# Side-chain changes at a minibinder interface with a Roseibium SRPBCC protein

The target is an SRPBCC domain-containing protein from Roseibium sp.: MTLEKSVSIAVTSNAVFNALTSPQEIVKHFPFEAVTSDCREDGEITFQGAVNGVPFTDYGRITRFEPGKAFAYRYWSTNHGTERRPENELEVRYEIVAGQDQTHLKVVQDRISSPDYFDMMNTAWDHLLGALKQNLESRS

The starting design is a helical minibinder of 64 residues: SEEEFRRELIEAVAEVLRELLERVKRRGGYDEHLIEFIESLLEKLEDYDIEVLFEILKIAAAFR

The site spans a helical face of the target, from Asp116 to Ala131, neighboring strands bearing Val51, Val54, Phe56 and Asp58, and loops around Pro31 and Asn79. Binder helix 3 makes most of the starting contacts, while helix 2 lies against the target's helical face.

All structures and changes in binding described here come from computation, not experiment. Each mutant is compared with the baseline, the best design up to that point. Mutations are always in the binder, and target residues are identified as such.

## Helix 3 and its surroundings

The mutant p.Glu55Val + p.Ile56Glu is predicted to be strongly deleterious, and no reliable complex emerges. In the baseline, Glu55 lies against target Tyr117 and Met120, and Ile56 also covers Met120. Placing a carboxylate beside that methionine may be costly, but so may shortening residue 55.

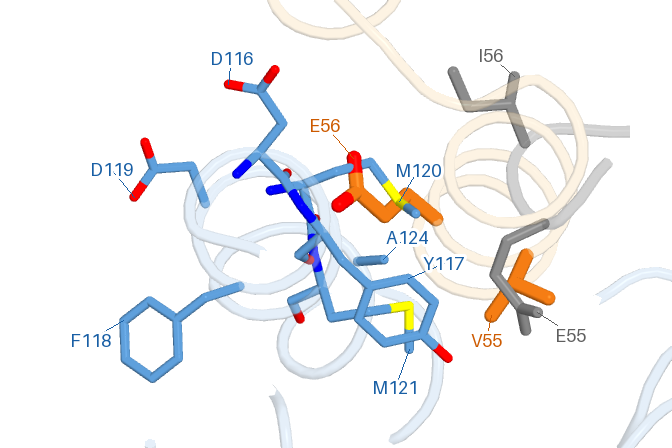
The mutant p.Glu55Val + p.Ile56Glu is overlaid on the earlier pose near target Tyr117 and Met120, with old side chains gray, new ones orange and target residues blue. Each close-up shows one of several predicted models, with close polar atoms joined by dashes; the text goes by what most predictions agree on, which may be fewer bonds.

With p.Asp31Thr + p.Ile50Thr + p.Lys58Ile, the modelled interaction gets far weaker and the binder's placement becomes uncertain. Asp31 and Ile50 have no consistent target contacts, whereas Lys58 touches target Val51 and Phe56 and forms a salt bridge with target Asp58. Loss of that charge pair is a plausible cause, though not isolated here.

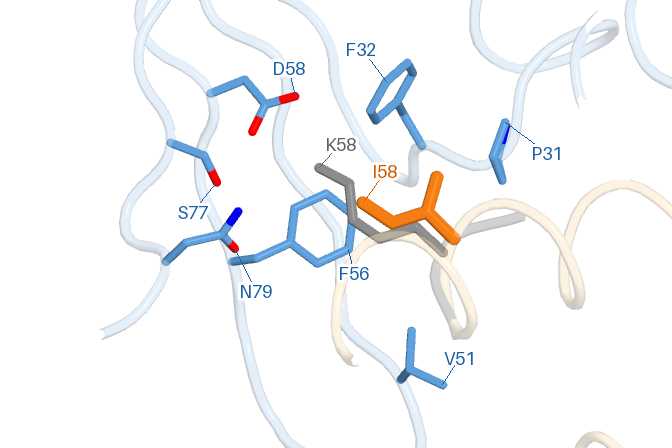
The mutation p.Lys58Ile is shown with target Val51, Phe56 and Asp58.

The mutation p.Val16Ala is predicted to be neutral. Neither side chain at this helix 1 position holds a lasting contact with the target, and the baseline stays unchanged.

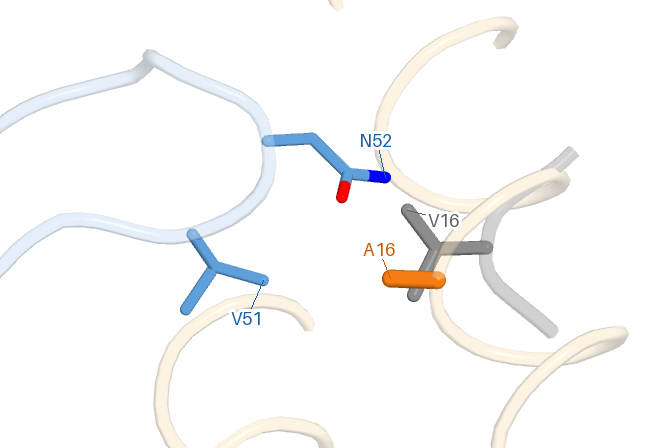
The mutation p.Val16Ala appears near target Val51 and Asn52.

Next, p.Ile50Arg is computed to be favorable and enters the baseline. Isoleucine makes no regular target contact, while arginine just reaches target Thr78, Asn79 and Gly81. A long polar side chain probably suits this polar loop better, although the contacts are light.

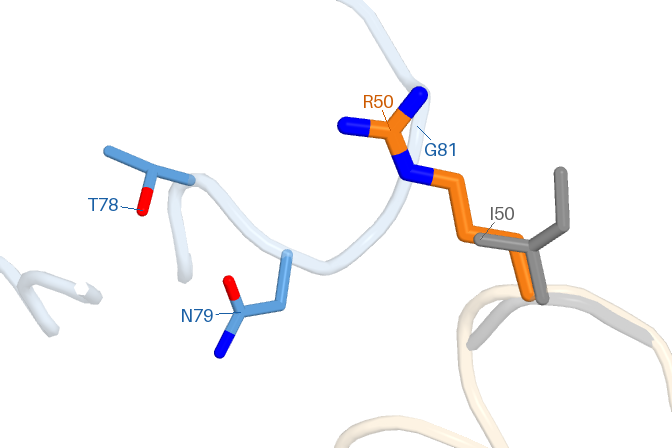
The mutation p.Ile50Arg is drawn beside target Thr78, Asn79 and Gly81.

For p.Lys58Tyr, the prediction is strongly deleterious, with no dependable binding geometry. Lysine rests on target Phe56 and pairs its charge with target Asp58. Neither tyrosine nor the earlier isoleucine can form that salt bridge, suggesting that the position needs a positive charge.

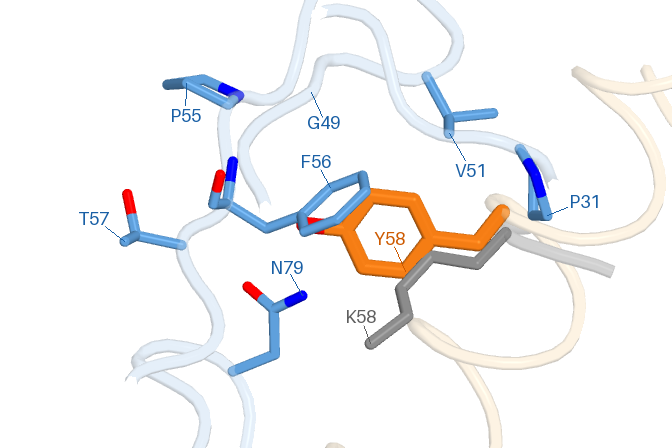
The mutant p.Lys58Tyr is overlaid on the earlier pose near target Pro31, Val51 and Phe56.

## Helix 2 and the start of helix 3

The combination p.His33Phe + p.Glu55Arg + p.Ile56Phe is computed to be highly unfavorable and yields no trustworthy pose. Phenylalanine cannot replace the hydrogen bond from His33 to target His127. The other mutations reverse a charge beside target Tyr117 and add bulk over target Met120, so any of them could be responsible.

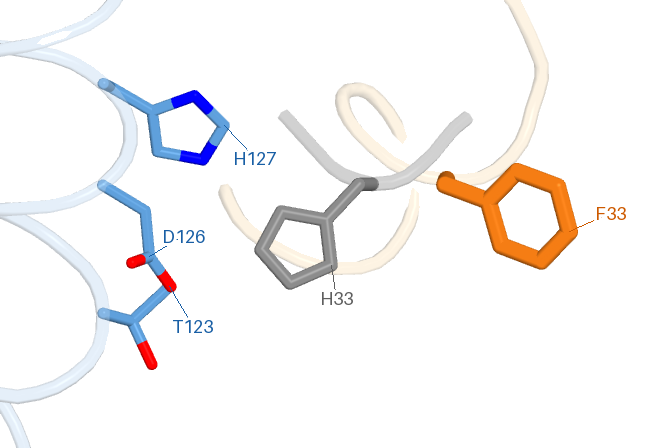
The mutation p.His33Phe, overlaid on the earlier pose, is shown with target Thr123, Asp126 and His127.

The modelled interaction gets much weaker with p.Leu34Arg + p.Tyr48Phe, and the complex is poorly defined. Leu34 normally supplies a nonpolar surface to target His127, and Tyr48, in a loop, lies against target Asp116. Either a partly buried arginine or the missing hydroxyl could explain the result.

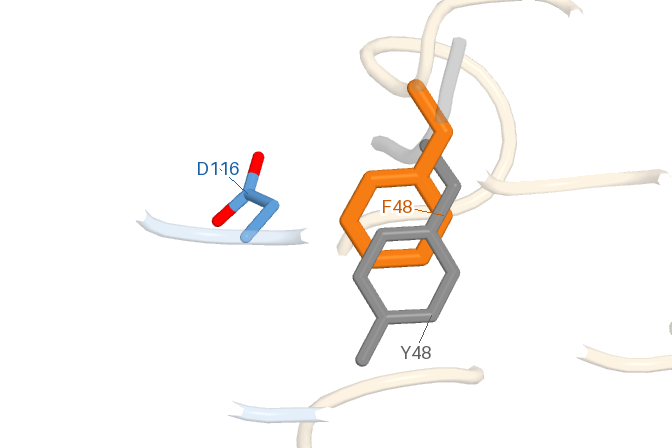
The mutation p.Tyr48Phe is shown beside target Asp116.

The pair p.Ala12Ile + p.Glu51Gln is predicted to be beneficial and is carried forward. On helix 1, isoleucine settles against target Asn52, which alanine only grazes. Glutamine keeps the contacts of glutamate with target His80 and Tyr117 while removing a charge. Fuller packing or easier burial could account for the gain.

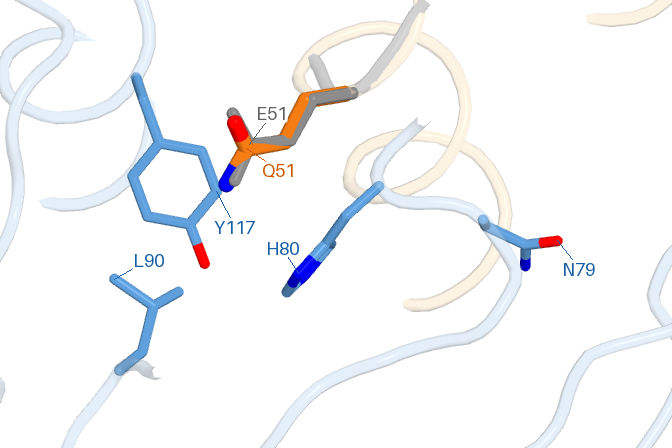
The mutation p.Glu51Gln appears among target Asn79, His80, Leu90 and Tyr117.

## The C-terminal half of helix 3

The mutation p.Phe63Leu is computed to be favorable and joins the baseline. Leucine retains the contacts with target His127 and Leu128, and binder Ile59 now also reaches Leu128. The smaller side chain may let the two helices fit together more closely.

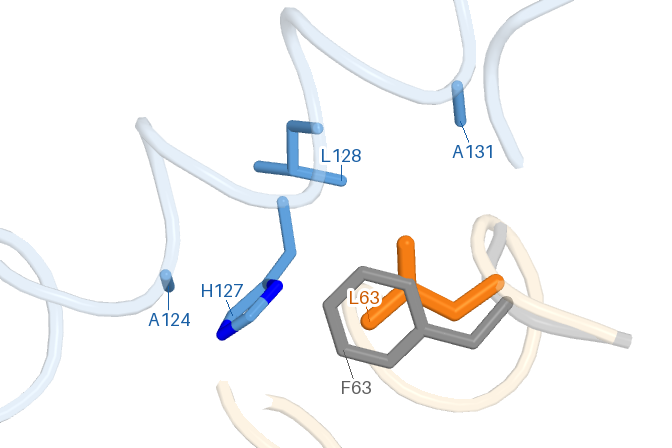
The mutation p.Phe63Leu is drawn with target Ala124, His127, Leu128 and Ala131.

A large loss of binding is predicted for p.Glu55Lys + p.Leu63Tyr. Lysine keeps contact with target Tyr117, Met120 and Met121 but lacks glutamate's hydrogen bond to Tyr117. Tyrosine bonds to the backbone of target His127 but leaves Leu128, and binder Ile59 loses target Met120. A new hydrogen bond from Lys58 to target Ser77 evidently does not compensate.

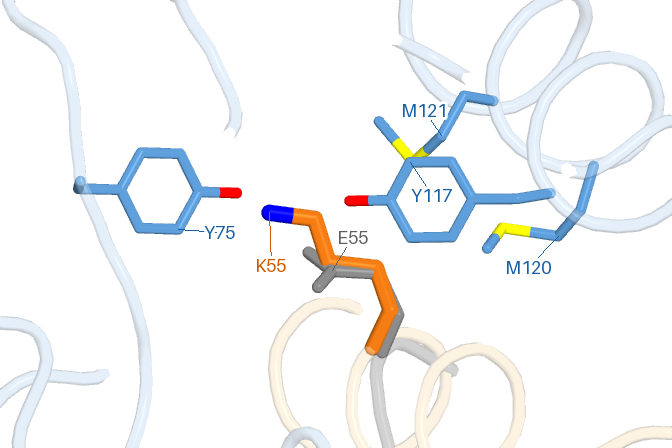
The mutation p.Glu55Lys is shown with target Tyr75, Tyr117, Met120 and Met121.

With p.Leu9Met + p.Val16Ala + p.Ile59Val, the modelled interaction gets stronger, and this mutant becomes the baseline. Met9 and Ile12 gain contact with target Val54, while Ala16 draws back from target Asn52. Val59 keeps target Ala124 and Leu128 but releases Met120 and Met121. Arg50 gains a hydrogen bond to the backbone of target Asn79, although Glu55 loses its bond to target Tyr117. The binder appears to settle differently, and no single mutation can be credited.

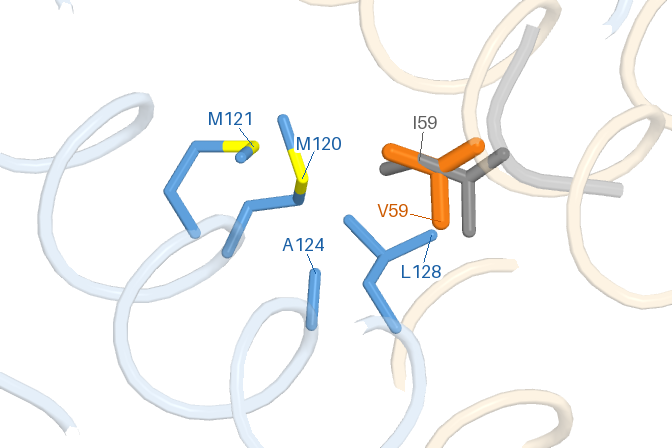
The mutation p.Ile59Val appears with target Met120, Met121, Ala124 and Leu128.

## The flanks of the interface

The mutant p.Leu34Ile + p.Leu57Tyr is predicted to be neutral and is not retained. Isoleucine preserves the contact with target His127. Tyrosine keeps target Val51 but gives up Asn52 and Val54, while Met9 and Ile12 shift from target Val54 to Val51. Contacts seem to be exchanged without net gain.

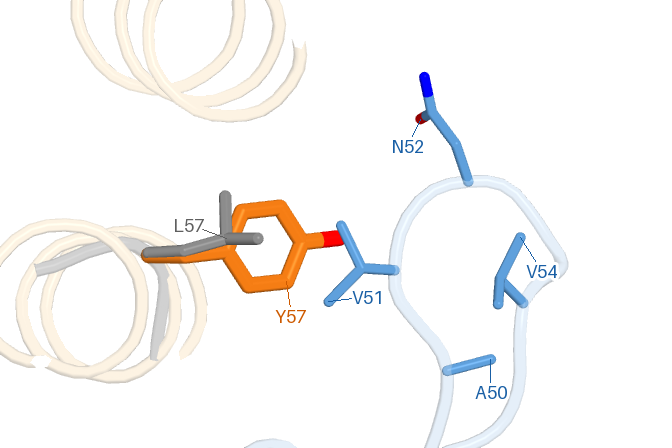
The mutation p.Leu57Tyr is drawn near target Val51, Asn52 and Val54.

On helix 2, p.Phe37Val is computed to be highly unfavorable. The phenyl ring spans target Met120, Thr123, Ala124 and His127, whereas valine reaches only Asp119 and Met120. The binder shifts, with Leu34 leaving target His127 and Tyr48 leaving target Asp116. The large ring probably holds helix 2 in register.

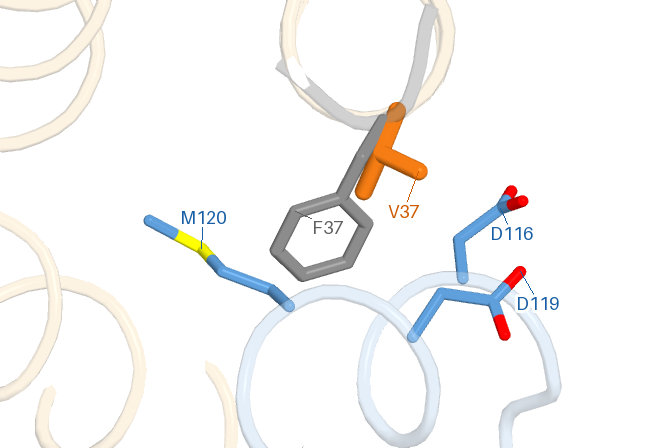
The mutation p.Phe37Val is shown near target Asp116, Asp119 and Met120, with the old binder overlaid on the new pose.

For p.Glu2Ser + p.Met9Tyr + p.Tyr48Gln, the modelled interaction gets weaker. Ser2 gives up a faint contact with target Gly81, and Val52 loses target Asp116, although Gln48 still touches it. Tyr9 keeps target Val54 and adds a hydrogen bond to target Asn79. With further hydrogen bonds appearing elsewhere, the contacts do not readily explain the decline.

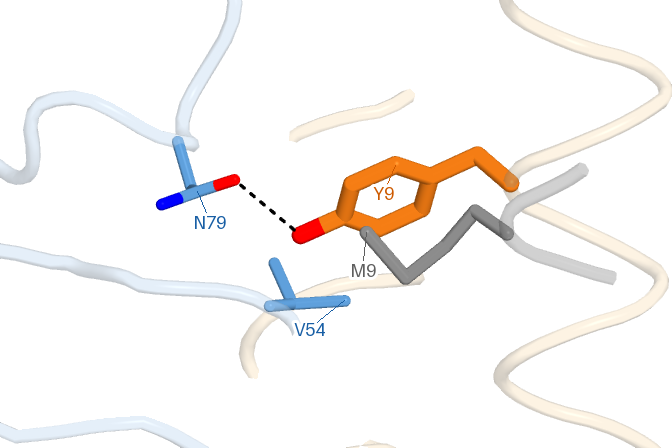
The mutation p.Met9Tyr appears with target Val54 and Asn79.

The pair p.Val52Lys + p.Ala62Met is predicted to be deleterious. Methionine extends from target Pro31 to Phe30 and Leu128, while lysine keeps target Tyr117 but loses Asp116. Binder Tyr48 also leaves Asp116, and binder Asp47 comes close to it. The larger side chains may displace the binder and bring these like charges together.

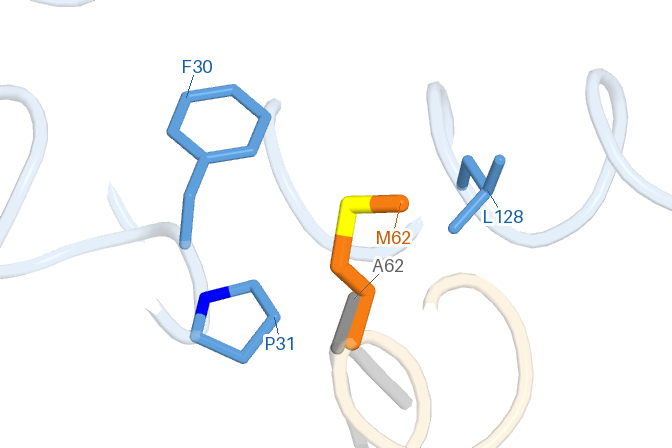
The mutation p.Ala62Met is drawn with target Phe30, Pro31 and Leu128.

The mutation p.Ala61Val is computed to make little difference and is not adopted. Valine adds target Val51 to the existing Pro31 contact, and Arg64 bonds to target Asn52, but Arg50 loses target His80. These changes may offset one another.

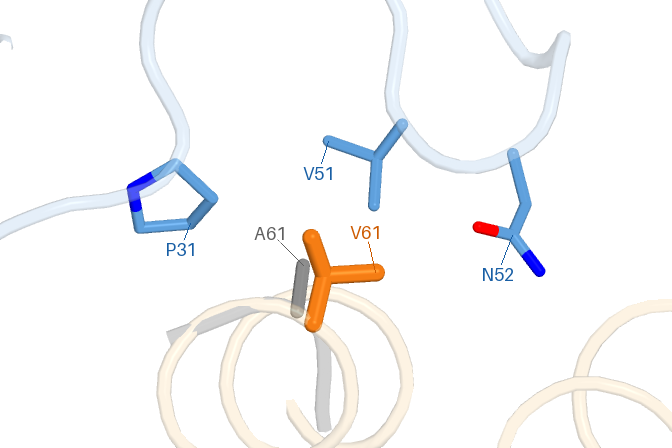
The mutation p.Ala61Val is shown with target Pro31, Val51 and Asn52.

## The assembled interface

The best design carries p.Leu9Met + p.Ala12Ile + p.Val16Ala + p.Ile50Arg + p.Glu51Gln + p.Ile59Val + p.Phe63Leu. It is predicted to bind far better than the start, through a confidently modelled interface.

Its sequence is: SEEEFRREMIEIVAEALRELLERVKRRGGYDEHLIEFIESLLEKLEDYDRQVLFEILKVAAALR

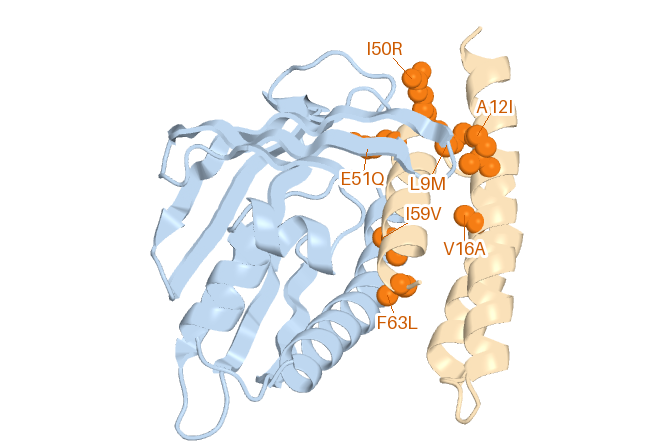
The final complex shows the target in pale blue, the binder in pale orange and side chains that differ from the start as orange spheres.

## What the target asks of a binder

The predictions favor a nonpolar surface along the target's helix from Met120 to Leu128. This comes from a large ring at binder position 37 and aliphatic side chains at 34, 56, 59 and 63, with leucine preferred to phenylalanine at 63. On the other flank, Met9, Ile12 and Leu57 cover target Val54.

Among polar residues, the predictions favor Lys58 opposite target Asp58 and Arg50 at the target's Asn79 loop. They also support keeping Glu55, which in the final model hydrogen-bonds to target Tyr75 and His80. Every mutant replacing it is computed to be much worse, though each carries other mutations.

The clearest changes to avoid are shrinking Phe37 and replacing Lys58 with an uncharged residue. Combined mutants also argue, less firmly, against charges at 34, 52 or 56, replacement of Tyr48 and added bulk at 62. Extra contacts alone do not ensure stronger predicted binding.